The target is a PepSY domain-containing protein from Oceanospirillales.

Target sequence: MKALLLSALLTLSAFSGTAQAHGDHGMLDERGAMGLAARVVQKMTIRDYGFTAGQLDSSWQSISKDQVVLKESGPGFYVVEITKVGSEEKVYVKVLENGDISDVSKVYPF

Starting antibody Fv, numbered sequentially along each chain (H: marks heavy, L: marks light, and target residues have no prefix): VH: QVQLVQSGAEVKKPGASVKVSCKASGYTFTSHSIHWVRQAPGQGLEWMGYIYPKDGETKYNEKFKGKATMTSDTSASTAYMELSSLRSDDTAVYYCARALDDSLGFGYWGQGTTVTVSS VL: DIVMTQSPSTLSASVGDRVTITCKASQSVVGNLAWYQQKPGKAPKLLISDASTLQSGVPSRFSGSGSGTEFTLTISSLQPDDFATYFCQQYLWNPYTFGQGTKLEIK

All structures and effects described here come from computation, not from measurement.

## Variant 1: H:S33D

With H:S33D in CDR-H1, predicted binding is much weaker. The serine hydrogen-bonds to the target's Q61, while the aspartate version cannot be placed reliably on the target. A negative charge may be hard to accommodate here. The starting design remains the incumbent, the best so far.

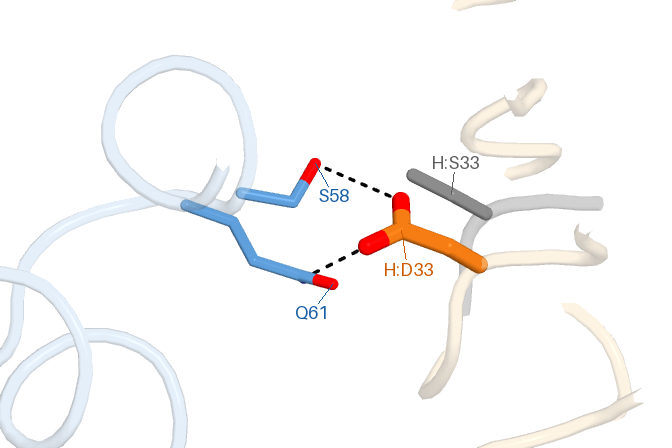
H:S33D beside target S58 and Q61, with the old side chain gray, the new one orange and target residues blue. Throughout, dashed lines are the polar contacts of just the one model drawn; the text follows the consensus of the predictions, so the two can differ.

## Variant 2: L:N94L

L:N94L, in CDR-L3, comes out ahead in the prediction and becomes the incumbent. Asparagine hydrogen-bonds to S62 and rests against S64. Leucine gives up that bond but lies along S62, I63 and S64, keeping the backbone hydrogen bond with I63. Nearby, L:W93 gains M34, while H:Y50 and L:Y96 lose contacts with Q61. Broader packing seems to outweigh the losses.

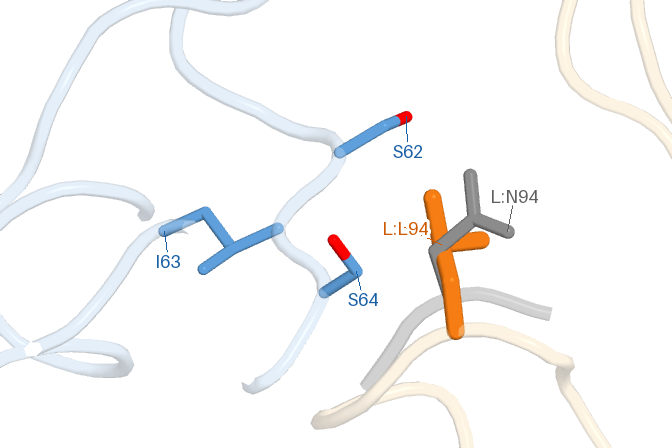
L:N94L with target S62, I63 and S64.

## Variant 3: H:D102Y

Predicted affinity falls sharply with H:D102Y in CDR-H3. The aspartate only grazes K43 and I46, yet tyrosine leaves the complex without a dependable arrangement. Those light contacts explain little, though added bulk or the loss of charge near K43 and R47 could matter.

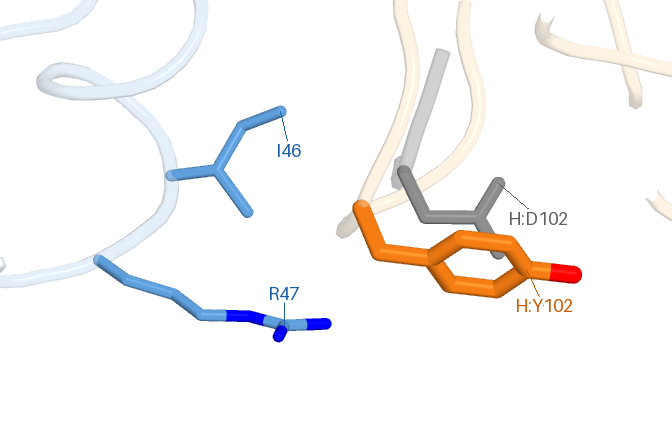
H:D102Y near target I46 and R47.

## Variant 4: L:L94H

L:L94H leaves predicted binding about the same, so leucine stays. Histidine keeps the packing along S62 to S64 and the backbone bond, and adds a hydrogen bond to S62. The heavy chain gains bonds to Q61 and S58, while L:W93 loses M34. The tie suggests that covering this stretch matters more than being strictly hydrophobic.

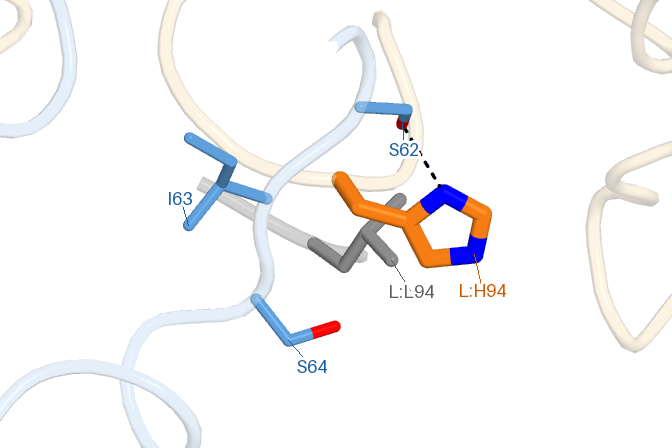
L:L94H alongside target S62, I63 and S64.

## Variant 5: H:D102L and L:L92F

Together, H:D102L and L:L92F come out far behind in the prediction. In the incumbent, H:D102 brushes K43 and I46, while L:L92 in CDR-L3 sits against A38 and R39 and bonds to Q42 through its backbone. The variant yields no trustworthy complex, and either substitution could be responsible.

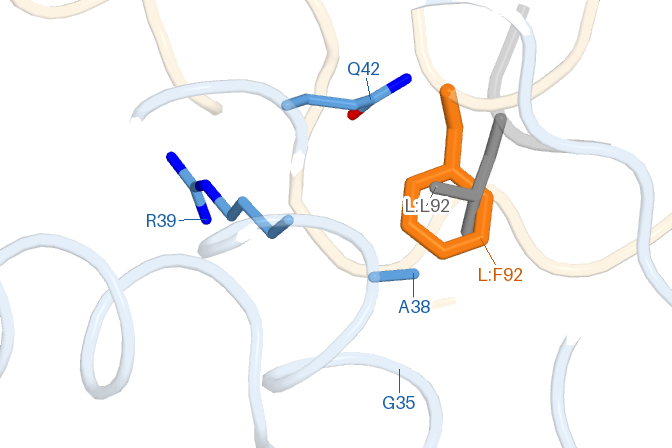
L:L92F among target G35, A38, R39 and Q42.

## Variant 6: L:L92Y

L:L92Y alone makes predicted binding much weaker. Leucine fits against the target helix at A38 and R39, whereas the placement of the tyrosine version is uncertain. A long, rigid aromatic side chain is probably too much for this space.

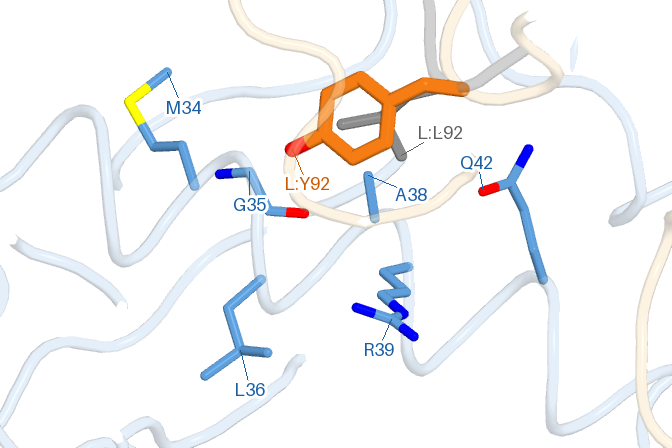
L:L92Y by the target helix, including G35, A38, R39 and Q42.

## Variant 7: L:N32Y and L:D50Q

Pairing L:N32Y in CDR-L1 with L:D50Q in CDR-L2 causes a steep fall in predicted affinity. L:N32 hydrogen-bonds to R39 and Q42, and L:D50 forms a salt bridge with K43. With one enlarged and the other neutralized, no convincing binding mode emerges. This polar network likely matters, but the two effects cannot be separated.

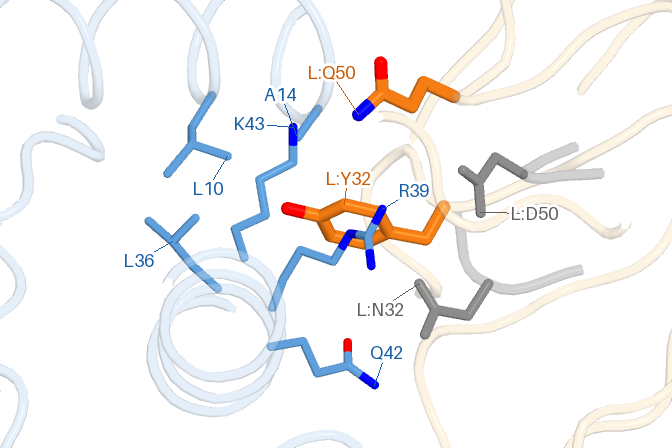
L:N32Y and L:D50Q with target residues including R39, Q42 and K43.

## Variant 8: H:S103Q

Predicted affinity rises sharply with H:S103Q in CDR-H3, and the substitution joins L:N94L in the incumbent. Serine and glutamine both just skim I46, so local contacts do not explain the gain. Elsewhere, H:Y52 gains packing and a hydrogen bond with D57, the L:G31 backbone bonds to R39, and H:K59 leaves V85. The effect may be indirect.

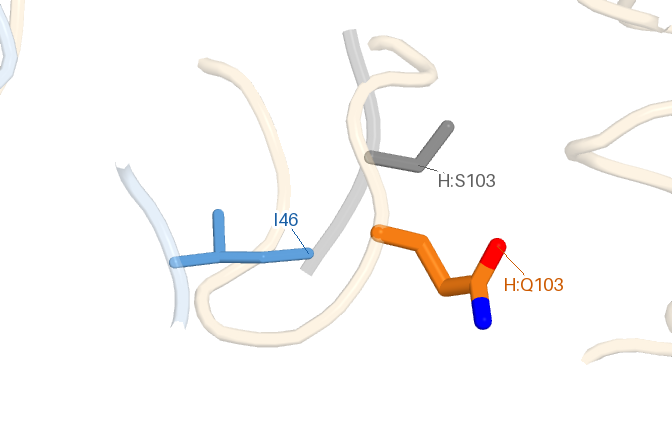
H:S103Q next to target I46.

## Variant 9: L:Y91R and L:W93R

The CDR-L3 pair L:Y91R and L:W93R lands far behind in the prediction. L:Y91 bonds to Q42 through its backbone, and L:W93 spreads across M34, G35, A38, I63, S64, K65 and V68. The double arginine has no reliable docked position. Lost aromatic packing and added positive charge near R39 and K65 are both plausible causes.

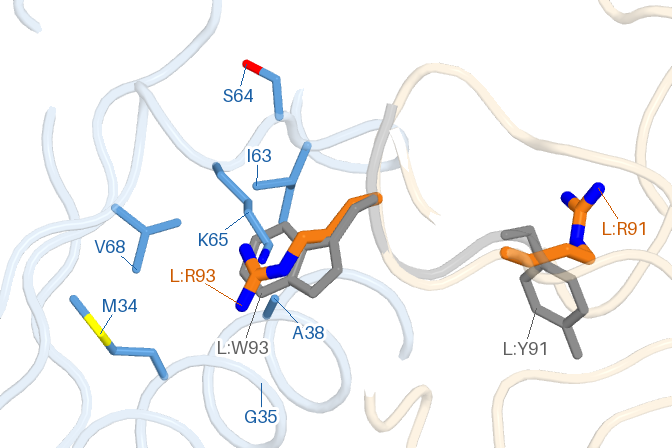
L:Y91R and L:W93R overlaid on the incumbent's pose, with target residues including M34, A38, I63 and K65.

## Variant 10: L:L92Q and L:W93F

Predicted binding is far weaker when L:L92Q accompanies L:W93F. Glutamine trades leucine's packing against A38 and R39 for a hydrogen bond to the G35 backbone. Phenylalanine occupies the tryptophan's site but misses M34 and G35. H:Y52 also loses D57, and L:L94 loses S64. The pair appears to give up more than the new bond repays.

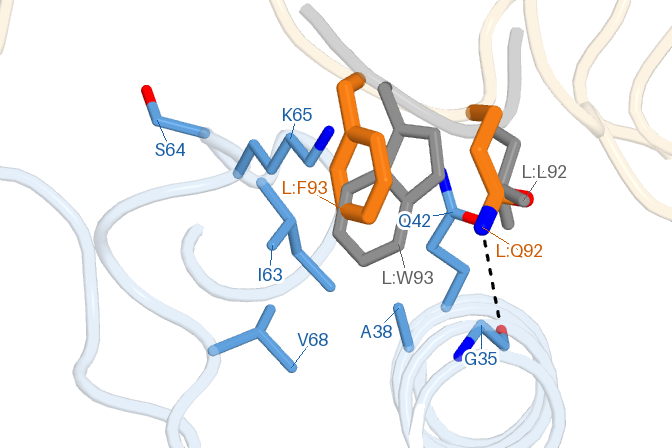
L:L92Q and L:W93F amid target residues including G35, A38, I63 and V68.

## Variant 11: H:K59L

With H:K59L in CDR-H2, predicted affinity falls. Lysine makes only glancing contact with S64, while leucine settles against V85. H:L104 gains I46, but H:E57 loses V85 and L:W93 loses M34. The new contact with V85 may simply displace a neighbor's.

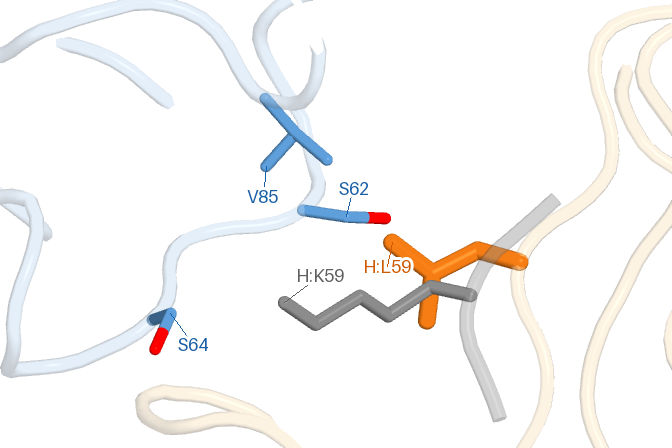
H:K59L with target S62, S64 and V85.

## Variant 12: L:W93F

On its own, L:W93F comes out far behind in the prediction. The antibody adopts a different pose, with phenylalanine against G26, M27, L28 and N98, away from the tryptophan's site around A38 and I63. The larger indole ring probably helps anchor the original arrangement.

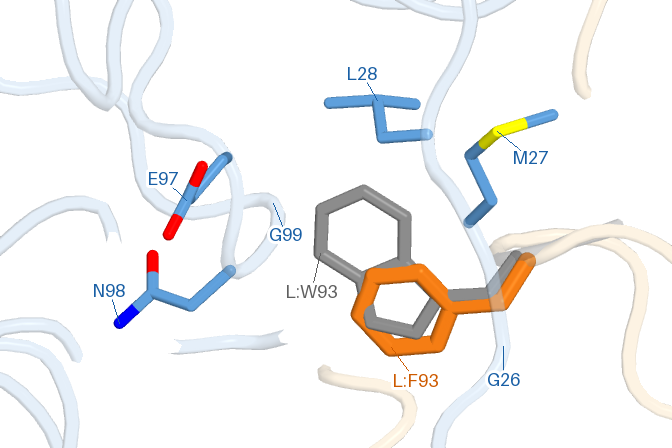
L:W93F with the incumbent overlaid on the variant's pose, near target residues including G26, M27, L28 and N98.

## Variant 13: L:L94N

L:L94N restores the starting residue, and predicted binding is much weaker. Asparagine regains its hydrogen bond to S62 and keeps the backbone bond with I63, but the packing along S62 to S64 disappears. Heavy-chain hydrogen bonds also reshuffle. Since leucine and histidine both supply that packing, surface coverage again looks like what this position needs.

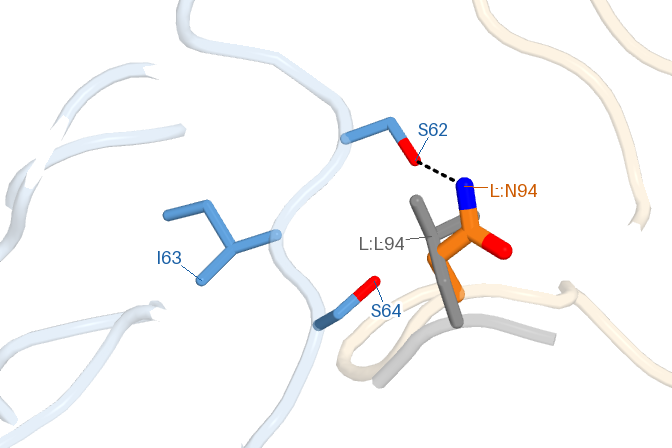
L:L94N beside target S62, I63 and S64.

## Variant 14: H:Q103I

H:Q103I brings a large fall in predicted affinity. Isoleucine, like glutamine, scarcely reaches I46, so the contacts offer no explanation. One possibility is that a longer polar side chain suits the loop better than either small serine or branched, hydrophobic isoleucine.

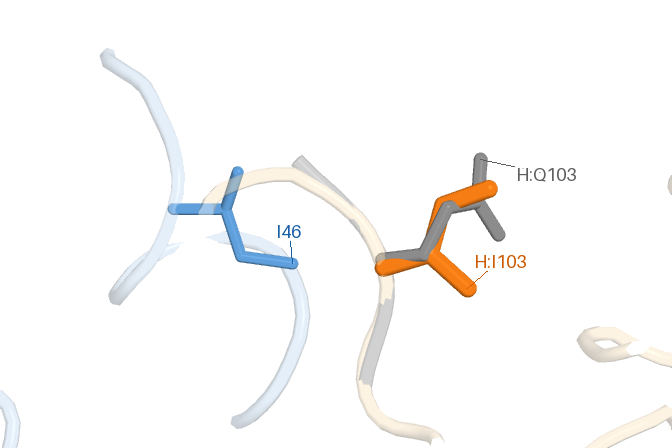
H:Q103I near target I46.

## Variant 15: H:S33L and H:E57I

Predicted binding is stronger with H:S33L in CDR-H1 and H:E57I in CDR-H2, and both enter the incumbent. Serine has no consistent target contact at this stage, whereas leucine lightly meets S58, Q61 and S62. Isoleucine rests against V85 as glutamate does, giving it a nonpolar partner. H:L104 gains K43 and I46, while L:G31 loses its bond to R39. Neither substitution can be credited alone.

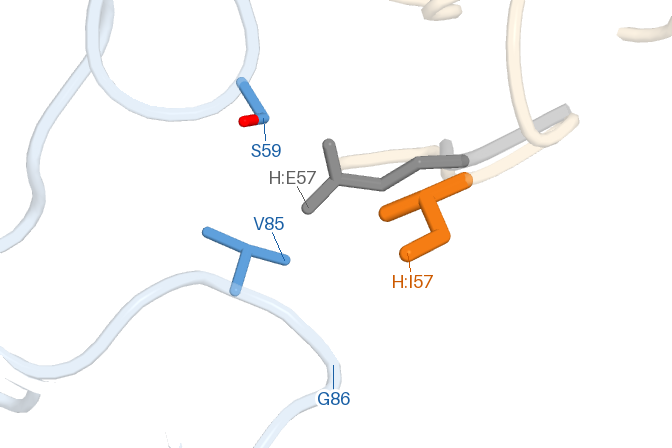
H:E57I with target S59, V85 and G86.

## Variant 16: H:L100G and L:G31E

Combining H:L100G in CDR-H3 with L:G31E in CDR-L1 comes out roughly level in the prediction, and neither is kept. Neither residue at heavy position 100 steadily engages the target. Glutamate turns glycine's faint contact with R39 into a salt bridge, and H:D102 gains one with R47. However, L:D50 and H:L104 both lose K43, so gains and losses may cancel.

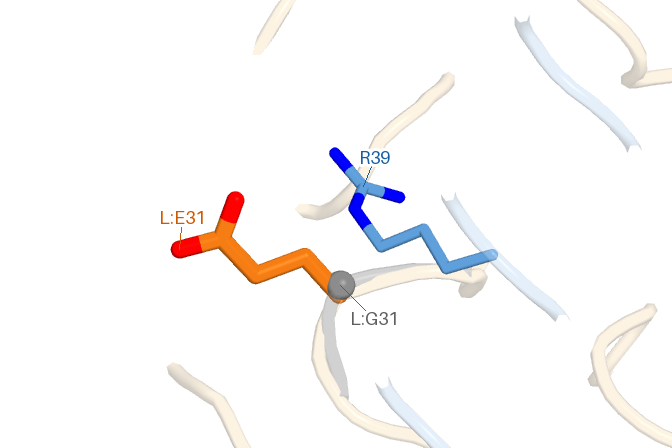
L:G31E beside target R39.

## Variant 17: H:L33D

H:L33D weakens predicted binding, so leucine stays. Both side chains sit at the edge of contact with S58, Q61 and S62. The light chain picks up packing against G35 and S62, but H:Y52 loses its bond to D57 and H:L104 loses K43. Aspartate trails both serine and leucine here, which suggests a cost for placing a charge without a partner.

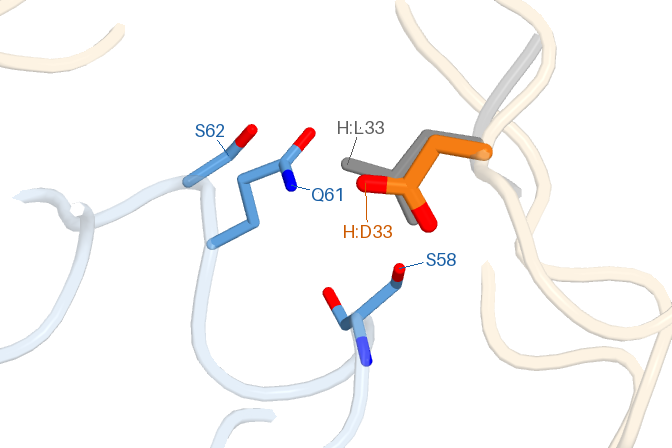
H:L33D with target S58, Q61 and S62.

## What this target wants

The best design overall is variant 15, which carries H:S33L, H:E57I, H:S103Q and L:N94L. Its predicted binding is far stronger than the starting design's, and its interface is modeled with confidence.

Final sequence: VH: QVQLVQSGAEVKKPGASVKVSCKASGYTFTSHLIHWVRQAPGQGLEWMGYIYPKDGITKYNEKFKGKATMTSDTSASTAYMELSSLRSDDTAVYYCARALDDQLGFGYWGQGTTVTVSS VL: DIVMTQSPSTLSASVGDRVTITCKASQSVVGNLAWYQQKPGKAPKLLISDASTLQSGVPSRFSGSGSGTEFTLTISSLQPDDFATYFCQQYLWLPYTFGQGTKLEIK

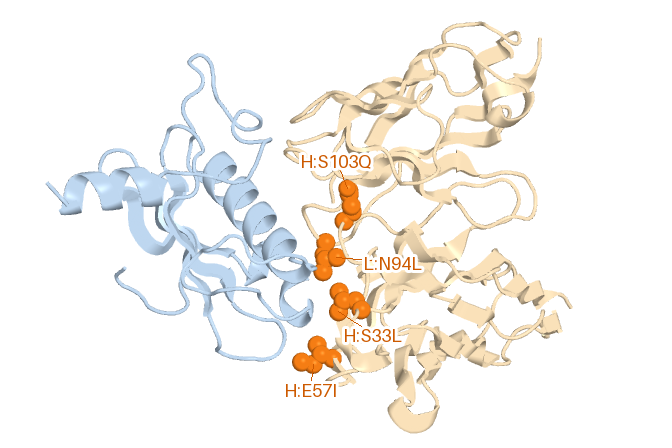
The final complex, with the target pale blue, the binder pale orange and side chains that differ from the start as orange spheres.

The predictions favor close packing by CDR-L3. That means leucine at L:92 against A38 and R39, tryptophan at L:93 spanning M34, A38, I63 and V68, and a side chain at L:94 that covers S62 to S64, as leucine or histidine does. Beside this patch, they favor polar and acidic partners for the target helix: L:N32 for R39 and Q42, and L:D50 for R39 and K43.

On the heavy chain, H:Y52 and H:K54 engage D57, and H:L104 lies against Q42, K43, I46 and Q61, although none of the three is varied here. The predictions prefer aspartate at H:102, near R47, and glutamine at H:103 despite its scant contact. Nonpolar residues at H:33 and H:57 are favored as a pair.

They argue against tyrosine at L:92 or H:102, a smaller ring at L:93, asparagine at L:94, aspartate at H:33, leucine at H:59 and isoleucine at H:103. In CDR-L3 especially, giving up packing to gain a hydrogen bond is predicted to be a poor trade.